Substitutions in a minibinder against the complement C4 NTR domain

The target was the NTR domain of complement C4 from the guinea pig, Cavia porcellus.

Target sequence: CPRQRRALERGLQDEDRYRMKFACYHPRVEYGFQVRVLREDSRAAFRLFETKIIQVLHFTKDAKAAADQTRNFLVRDSCRLHLEPGREYLIMGLDGITSDLKGDPQYLLDSKSWIEEMPSERLCRSTRQRAACAQLNDFIQEYSTLGC

Starting binder sequence: SLEALLKKFAFSGYFGDMLEYRDELKELYDIKEKMEEKAKSDEDQEDARFKVRKILRKILKAFEKKAKGGKEGKKSVQKFKKFLRKIYRALFQ

The predicted pose of the binder on its target:
Amino acid sequence: CPRQRRALERGLQDEDRYRMKFACYHPRVEYGFQVRVLREDSRAAFRLFETKIIQVLHFTKDAKAAADQTRNFLVRDSCRLHLEPGREYLIMGLDGITSDLKGDPQYLLDSKSWIEEMPSERLCRSTRQRAACAQLNDFIQEYSTLGC
Amino acid sequence: SLEALLKKFAFSGYFGDMLEYRDELKELYDIKEKMEEKAKSDEDQEDARFKVRKILRKILKAFEKKAKGGKEGKKSVQKFKKFLRKIYRALFQ
Repeated sequence: CPRQRRALERGLQDEDRYRMKFACYHPRVEYGFQVRVLREDSRAAFRLFETKIIQVLHFTKDAKAAADQTRNFLVRDSCRLHLEPGREYLIMGLDGITSDLKGDPQYLLDSKSWIEEMPSERLCRSTRQRAACAQLNDFIQEYSTLGC
Repeated sequence: SLEALLKKFAFSGYFGDMLEYRDELKELYDIKEKMEEKAKSDEDQEDARFKVRKILRKILKAFEKKAKGGKEGKKSVQKFKKFLRKIYRALFQ
């Protein structure tokens, strides 16, 4: 089951180095997105999160992925993962790209997924967390611009 | 090669005056020389890439501050990002 990381939970403790290491070196992820959750639904043994892509950081098999498109993420219901509608998340995964019944891409979240809640604007304005927030934004821009 | 890329853009003036980034470019060359002088472990290569990414991010931030607003500025920033990606690849390939 995937672990959800709370916004800026480790602060400045080299989170960018850990994020880059996960994305590139254990092994290289097949996708990376910043998304906003639109709704949550239950589908038998799975929980489904419909999301809007805010920014594509990386993809290999989902060639049509672009900002403003929707993508569905699934997790086994037994994992009790909750992604809040209206909130944004950084999601990176080593695999799990699959297709729905129509052949459209969808994503199965598991223990090999990085799921990190994006910080609110209010948290990023705080003097305690401003630097950590900037560090996260630097990672997103560096990874989307330079790759591995 | 890195030298060929920098000569092309310095000669053209396409992204403005490359002398603005003289200190950052020196840091990049120092990293390149250190990597060429010794056999490097995977950890050493990860460290070098991390340092280069931070230097290139600093250069990008400075360019973005000077870029024009609107469509023309956004387009020039995207072209500069592609140039920085070429520099990054030249350093590690």

Every structure and every effect on binding described here was a computer prediction, not a measurement.

The first mutant combined the binder substitutions F50Y and R53K. Were they adopted, the prediction ran, the target would be held far more weakly. In the starting binder's third helix, F50 lay against target R17, while R53 rested on target M20 and L146 and hydrogen-bonded to the backbone of target C148. Both substitutions were conservative, yet the mutant could not be placed reliably on the target. Neither could be blamed alone, and the starting design remained the incumbent, the best design so far.

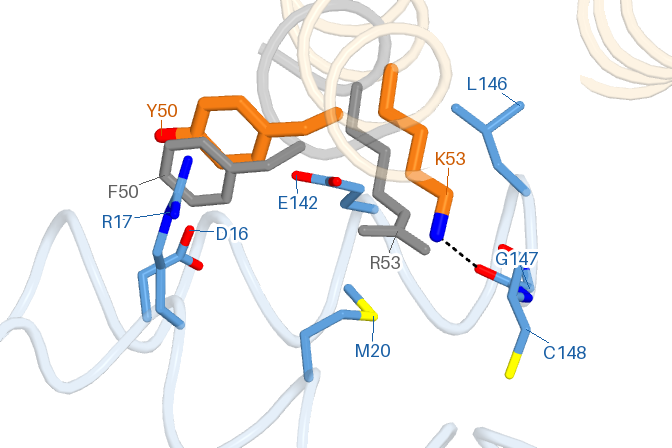
Binder F50Y and R53K are shown with old side chains in gray, new ones in orange, and target residues, including R17, M20, L146 and C148, in blue. Here and below, any dashes link polar atoms that lie close in one sampled model; the discussion ignores those that don't recur across predictions.

With K54E in place, predicted binding fell steeply. Binder K54, also in the third helix, had formed salt bridges with target D16 and E142, and the mutant had no convincing bound arrangement. Putting a negative charge beside these acidic side chains probably turned attraction into repulsion.

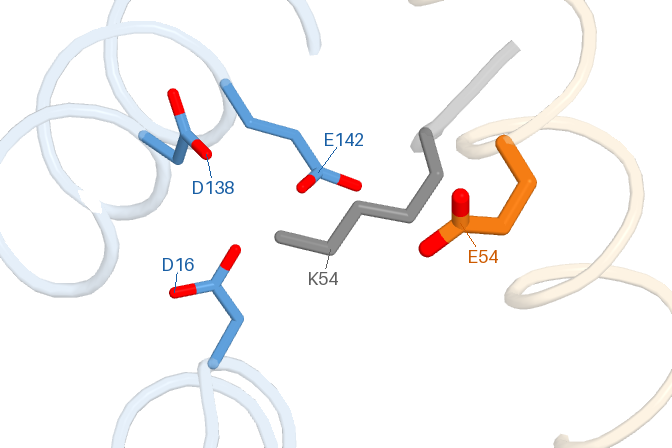
Binder K54E is shown with target D16, D138 and E142.

Introducing K81V gave looser binding in the model. Binder K81, in the fourth helix, lay against target T145, and valine did the same. The contacts therefore did not explain the loss, and lysine stayed.

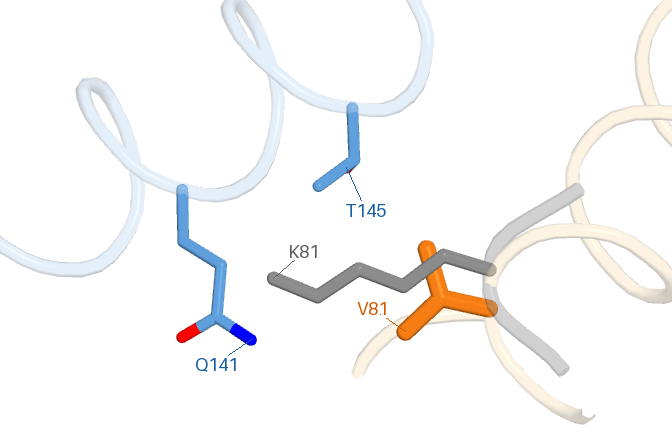
Binder K81V is shown with target Q141 and T145.

A binder adopting K54Q was expected to hold the target more weakly. Glutamine made no lasting contact where lysine had paired with target D16 and E142. Nearby, binder R57 shifted from target Q141 toward D138 and a salt bridge with E142, and binder L60 met target Q141, but this apparently did not compensate. Removing the charge cost less than reversing it, which suggested that the positive charge itself mattered.

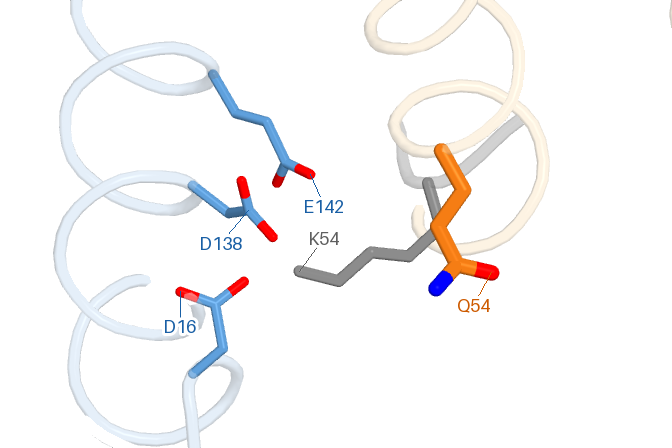
Binder K54Q is shown with target D16, D138 and E142.

With Y14L and R85K in place together, computed binding rose. Binder position 14 sat in a loop and had no persistent contact with the target as either residue. In the fourth helix, R85 had hydrogen-bonded to the backbone of target T145, whereas K85 leaned on target L146. Binder F50 also reached target D16, and binder R53 moved its backbone hydrogen bond from target C148 to G147. Lysine's hydrocarbon stem may have suited the leucine, but neither substitution was tested alone. Both were carried forward in the new incumbent.

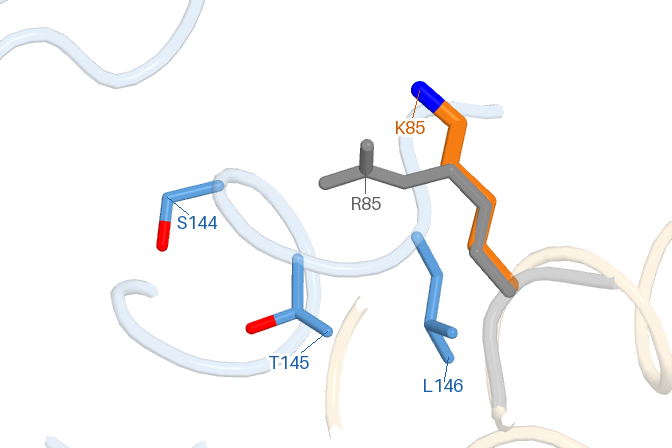
Binder R85K is shown with target S144, T145 and L146.

Introducing R53D and L56A led to much looser predicted binding. In the incumbent's third helix, R53 lay across target M20, E142 and L146 and bonded to the backbone of G147, while binder L56 also covered target L146. No dependable complex emerged for the mutant. Aspartate would bring a negative charge near target E142, and alanine would offer less nonpolar surface, so either or both could have been responsible.

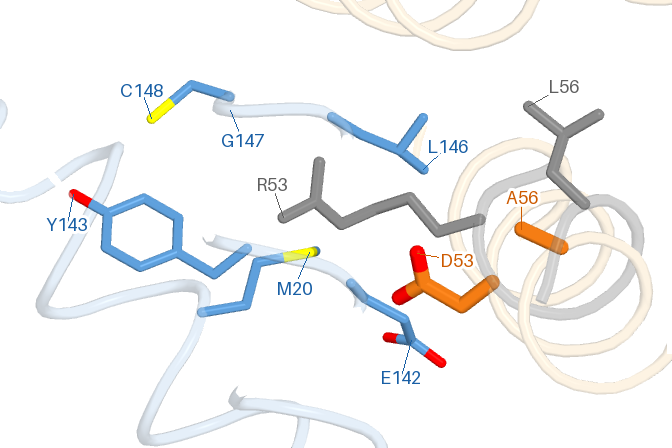
Binder R53D and L56A are laid onto the earlier design's pose, with target residues including M20, E142, L146 and G147.

Were K61R adopted, the modelled hold on the target would weaken. Binder K61, in the third helix, formed a salt bridge with target D138, and arginine kept it. Binder R53 even regained its hydrogen bond to the backbone of target C148. Nothing in these contacts accounted for the decline, and the substitution was dropped.

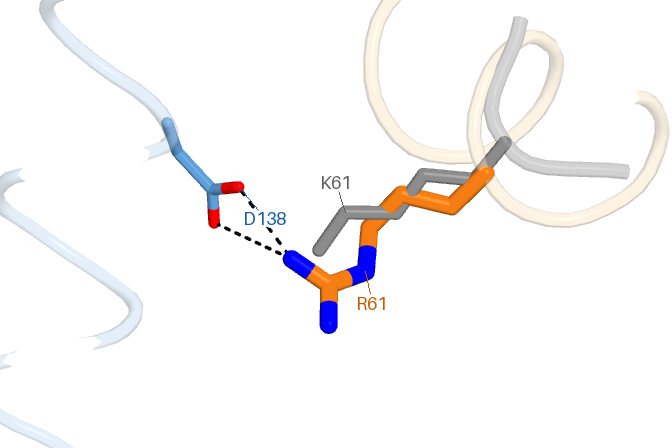
Binder K61R is shown with target D138.

With Y88D in place, predicted binding dropped sharply. From the binder's fourth helix, Y88 had pressed against target L146 and C148 and hydrogen-bonded to the C148 backbone. The mutant's position on the target was uncertain. A short, charged aspartate was presumably a poor replacement for a broad ring over this nonpolar end of the target chain.

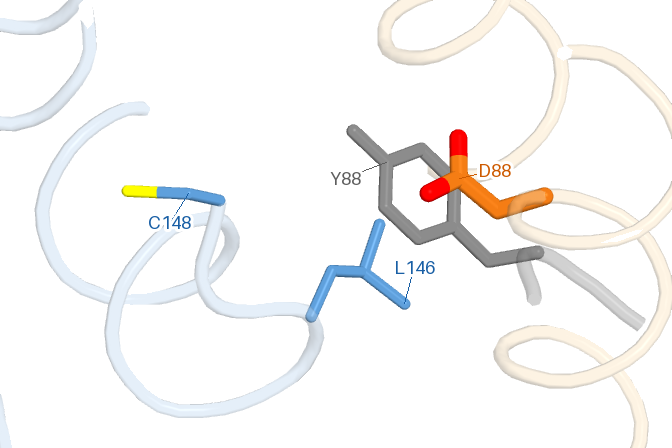
Binder Y88D is shown with target L146 and C148.

Bringing in R57Y and Y88A together loosened computed binding greatly, and left no trustworthy bound structure. Binder R57, in the third helix, had formed a salt bridge with target D138 and lain along Q141 and E142. Tyrosine removed that charge, while alanine at binder position 88 removed the ring that covered target L146 and C148. Given Y88D, losing the ring might have been enough, so the mutant said little about R57Y itself.

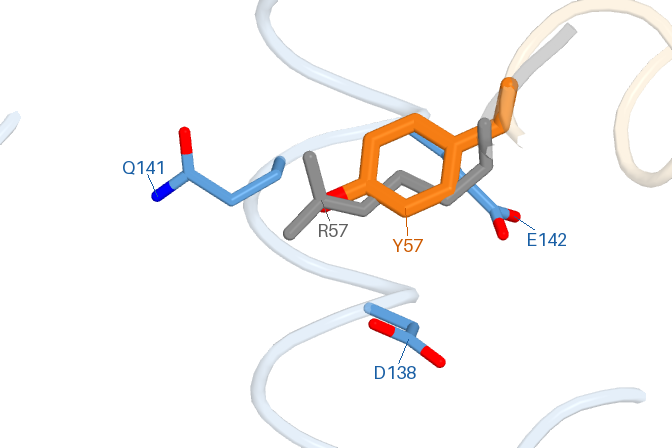
Binder R57Y is shown with target D138, Q141 and E142.

A binder adopting L56E was predicted to hold the target far more weakly. Leucine had nestled against target L146, but glutamate only grazed it. Binder R53 gained a hydrogen bond to the backbone of target C148, evidently too little to offset the change. The likely cost was trading a hydrophobic contact for a carboxylate, which prefers to stay in water.

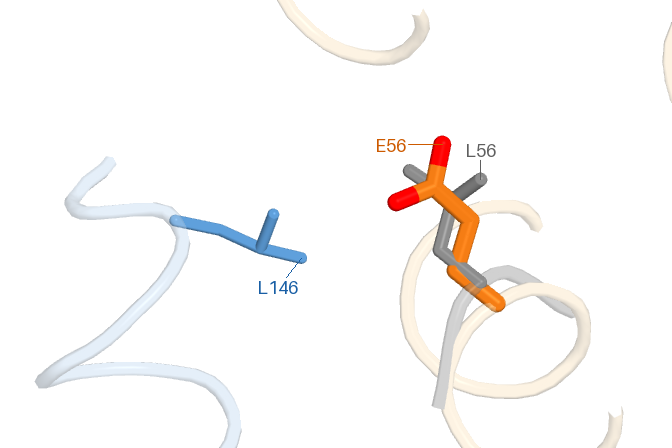
Binder L56E is shown with target L146.

With R53L in place, modelled binding fell a long way, and the binder found no well-defined seat on the target. Leucine could in principle mimic arginine's stem against target M20 and L146, but its side chain could neither hydrogen-bond to the backbone of target G147 nor complement the charge of E142. This single substitution isolated the importance of R53 and suggested that nonpolar bulk alone was insufficient there.

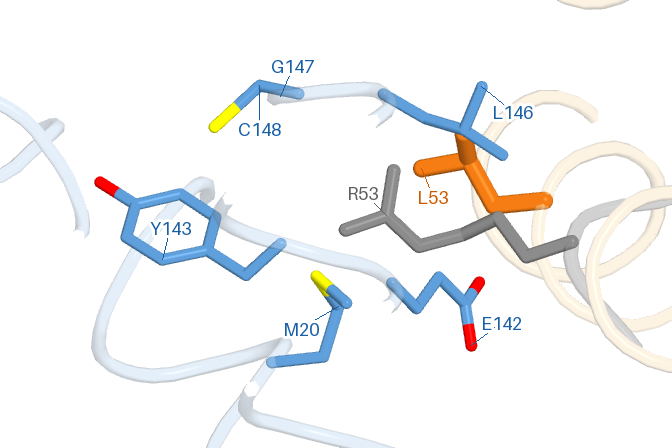
Binder R53L is shown with target residues including M20, E142, L146 and G147.

Introducing K54H gave much looser binding in the prediction, with no reliable complex to inspect. Histidine is shorter than lysine and mostly uncharged at neutral pH, so it probably could not sustain the salt bridges to target D16 and E142. Like glutamate and glutamine before it, it lacked a positive charge on a long, flexible arm.

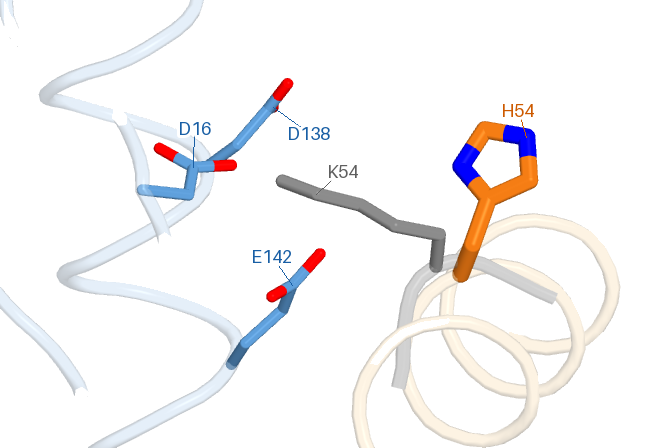
Binder K54H is shown with target D16, D138 and E142.

Were R49S adopted, the expected result would be a weaker hold on the target. Binder R49, in the third helix, had hydrogen-bonded to the backbone of target C148. Serine bonded to target Y25 instead, and binder R57 lost touch with target Q141. The new hydrogen bond apparently did not repay what was given up.

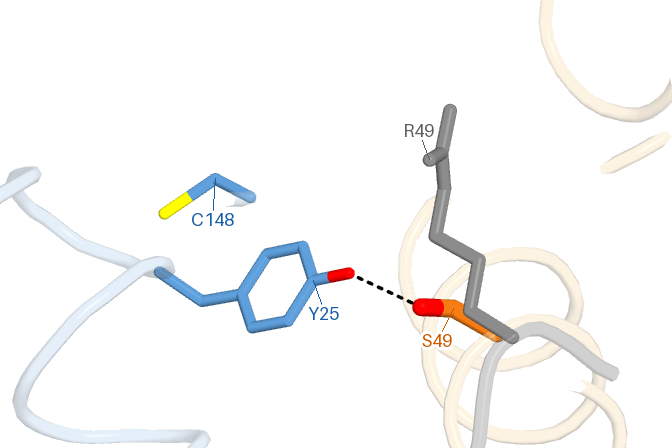
Binder R49S is shown with target Y25 and C148.

With R49D in place, predicted binding rose. Like serine, aspartate exchanged the bond to target C148 for one to Y25, but it also rested against that tyrosine. Binder E46 came into contact with target K21. Binder R57 gained salt bridges to target D16 and E142 while giving up its packing against Q141 and E142, and binder K54 lost its bridge to E142. Since serine had also bonded to Y25, that bond alone could not explain the gain. The fuller contact, or a negative charge near target K21, may have made the difference. R49D joined Y14L and R85K in the incumbent.

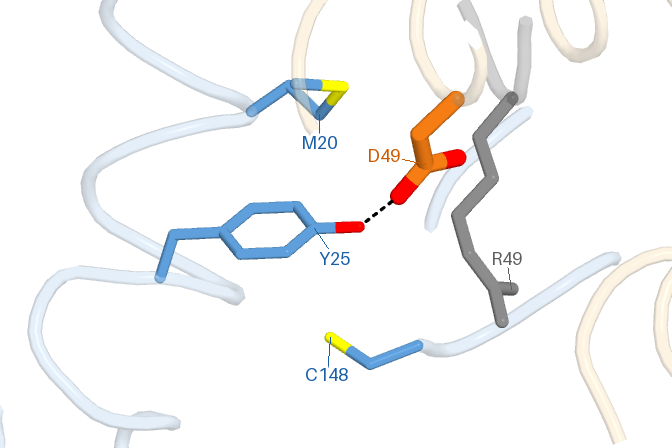
Binder R49D is shown with target M20, Y25 and C148.

Introducing R57H gave tighter computed binding. Arginine had formed salt bridges with target D16, D138 and E142, whereas histidine fitted against D138, Q141 and E142 and hydrogen-bonded to Q141. Binder K54 recovered its packing and salt bridge with target E142 as binder R53 lost its own. A compact polar ring may have suited this stretch of target helix while leaving E142 available to K54, which would explain how giving up salt bridges could help. The mutant became the incumbent.

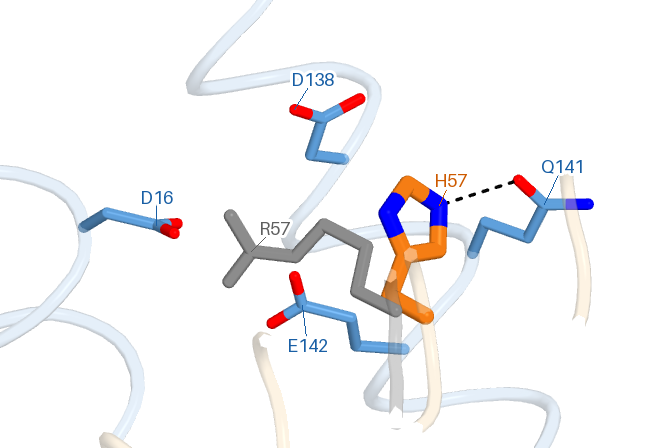
Binder R57H is shown with target D16, D138, Q141 and E142.

A binder adopting F50V and E64R was expected to hold the target far more weakly. In the incumbent's third helix, F50 spread over target D16, R17 and M20, and E64 hydrogen-bonded to target Q141. The mutant could not be positioned with any certainty. Valine would cover less surface and arginine would reverse the charge at position 64, but their effects could not be separated, and neither was kept.

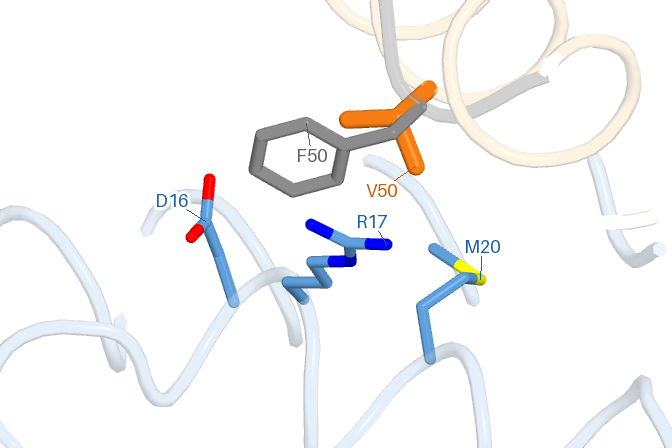
Binder F50V is shown with target D16, R17 and M20.

The best design overall carried Y14L, R49D, R57H and R85K. Its predicted binding was far better than that of the starting design, and its interface was modelled with confidence.

Final binder sequence: SLEALLKKFAFSGLFGDMLEYRDELKELYDIKEKMEEKAKSDEDQEDADFKVRKILHKILKAFEKKAKGGKEGKKSVQKFKKFLKKIYRALFQ

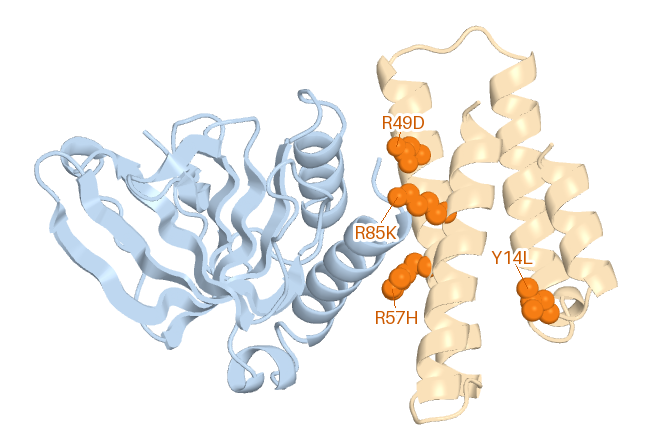
The whole final complex is shown with the target in pale blue, the binder in pale orange, and side chains that differ from the start as orange spheres.

The predictions favored a binder whose third and fourth helices surrounded target L146 with nonpolar surface, supplied by leucine at 56, tyrosine at 88 and the stems of R53 and K85. Arginine at 53 also reached target M20 and the backbone of G147. Target D16 and E142 were best served by lysine at binder position 54, and the helical surface around target Q141 by histidine at 57, at least with D49 present. Toward target R17, M20, K21 and Y25, the favored binder presented the acidic E46, D47 and D49 around the ring of F50, although E46 and D47 were never varied, and positions 50 and 85 changed only alongside others.

The predictions argued against acidic side chains at binder positions 54, 56 and 88, uncharged replacements for K54, leucine at 53 and serine at 49. They also preferred lysine to arginine at 61 and to valine at 81, for reasons the contacts did not reveal. Above all, they favored keeping target L146 covered and a long, positive side chain facing target D16 and E142.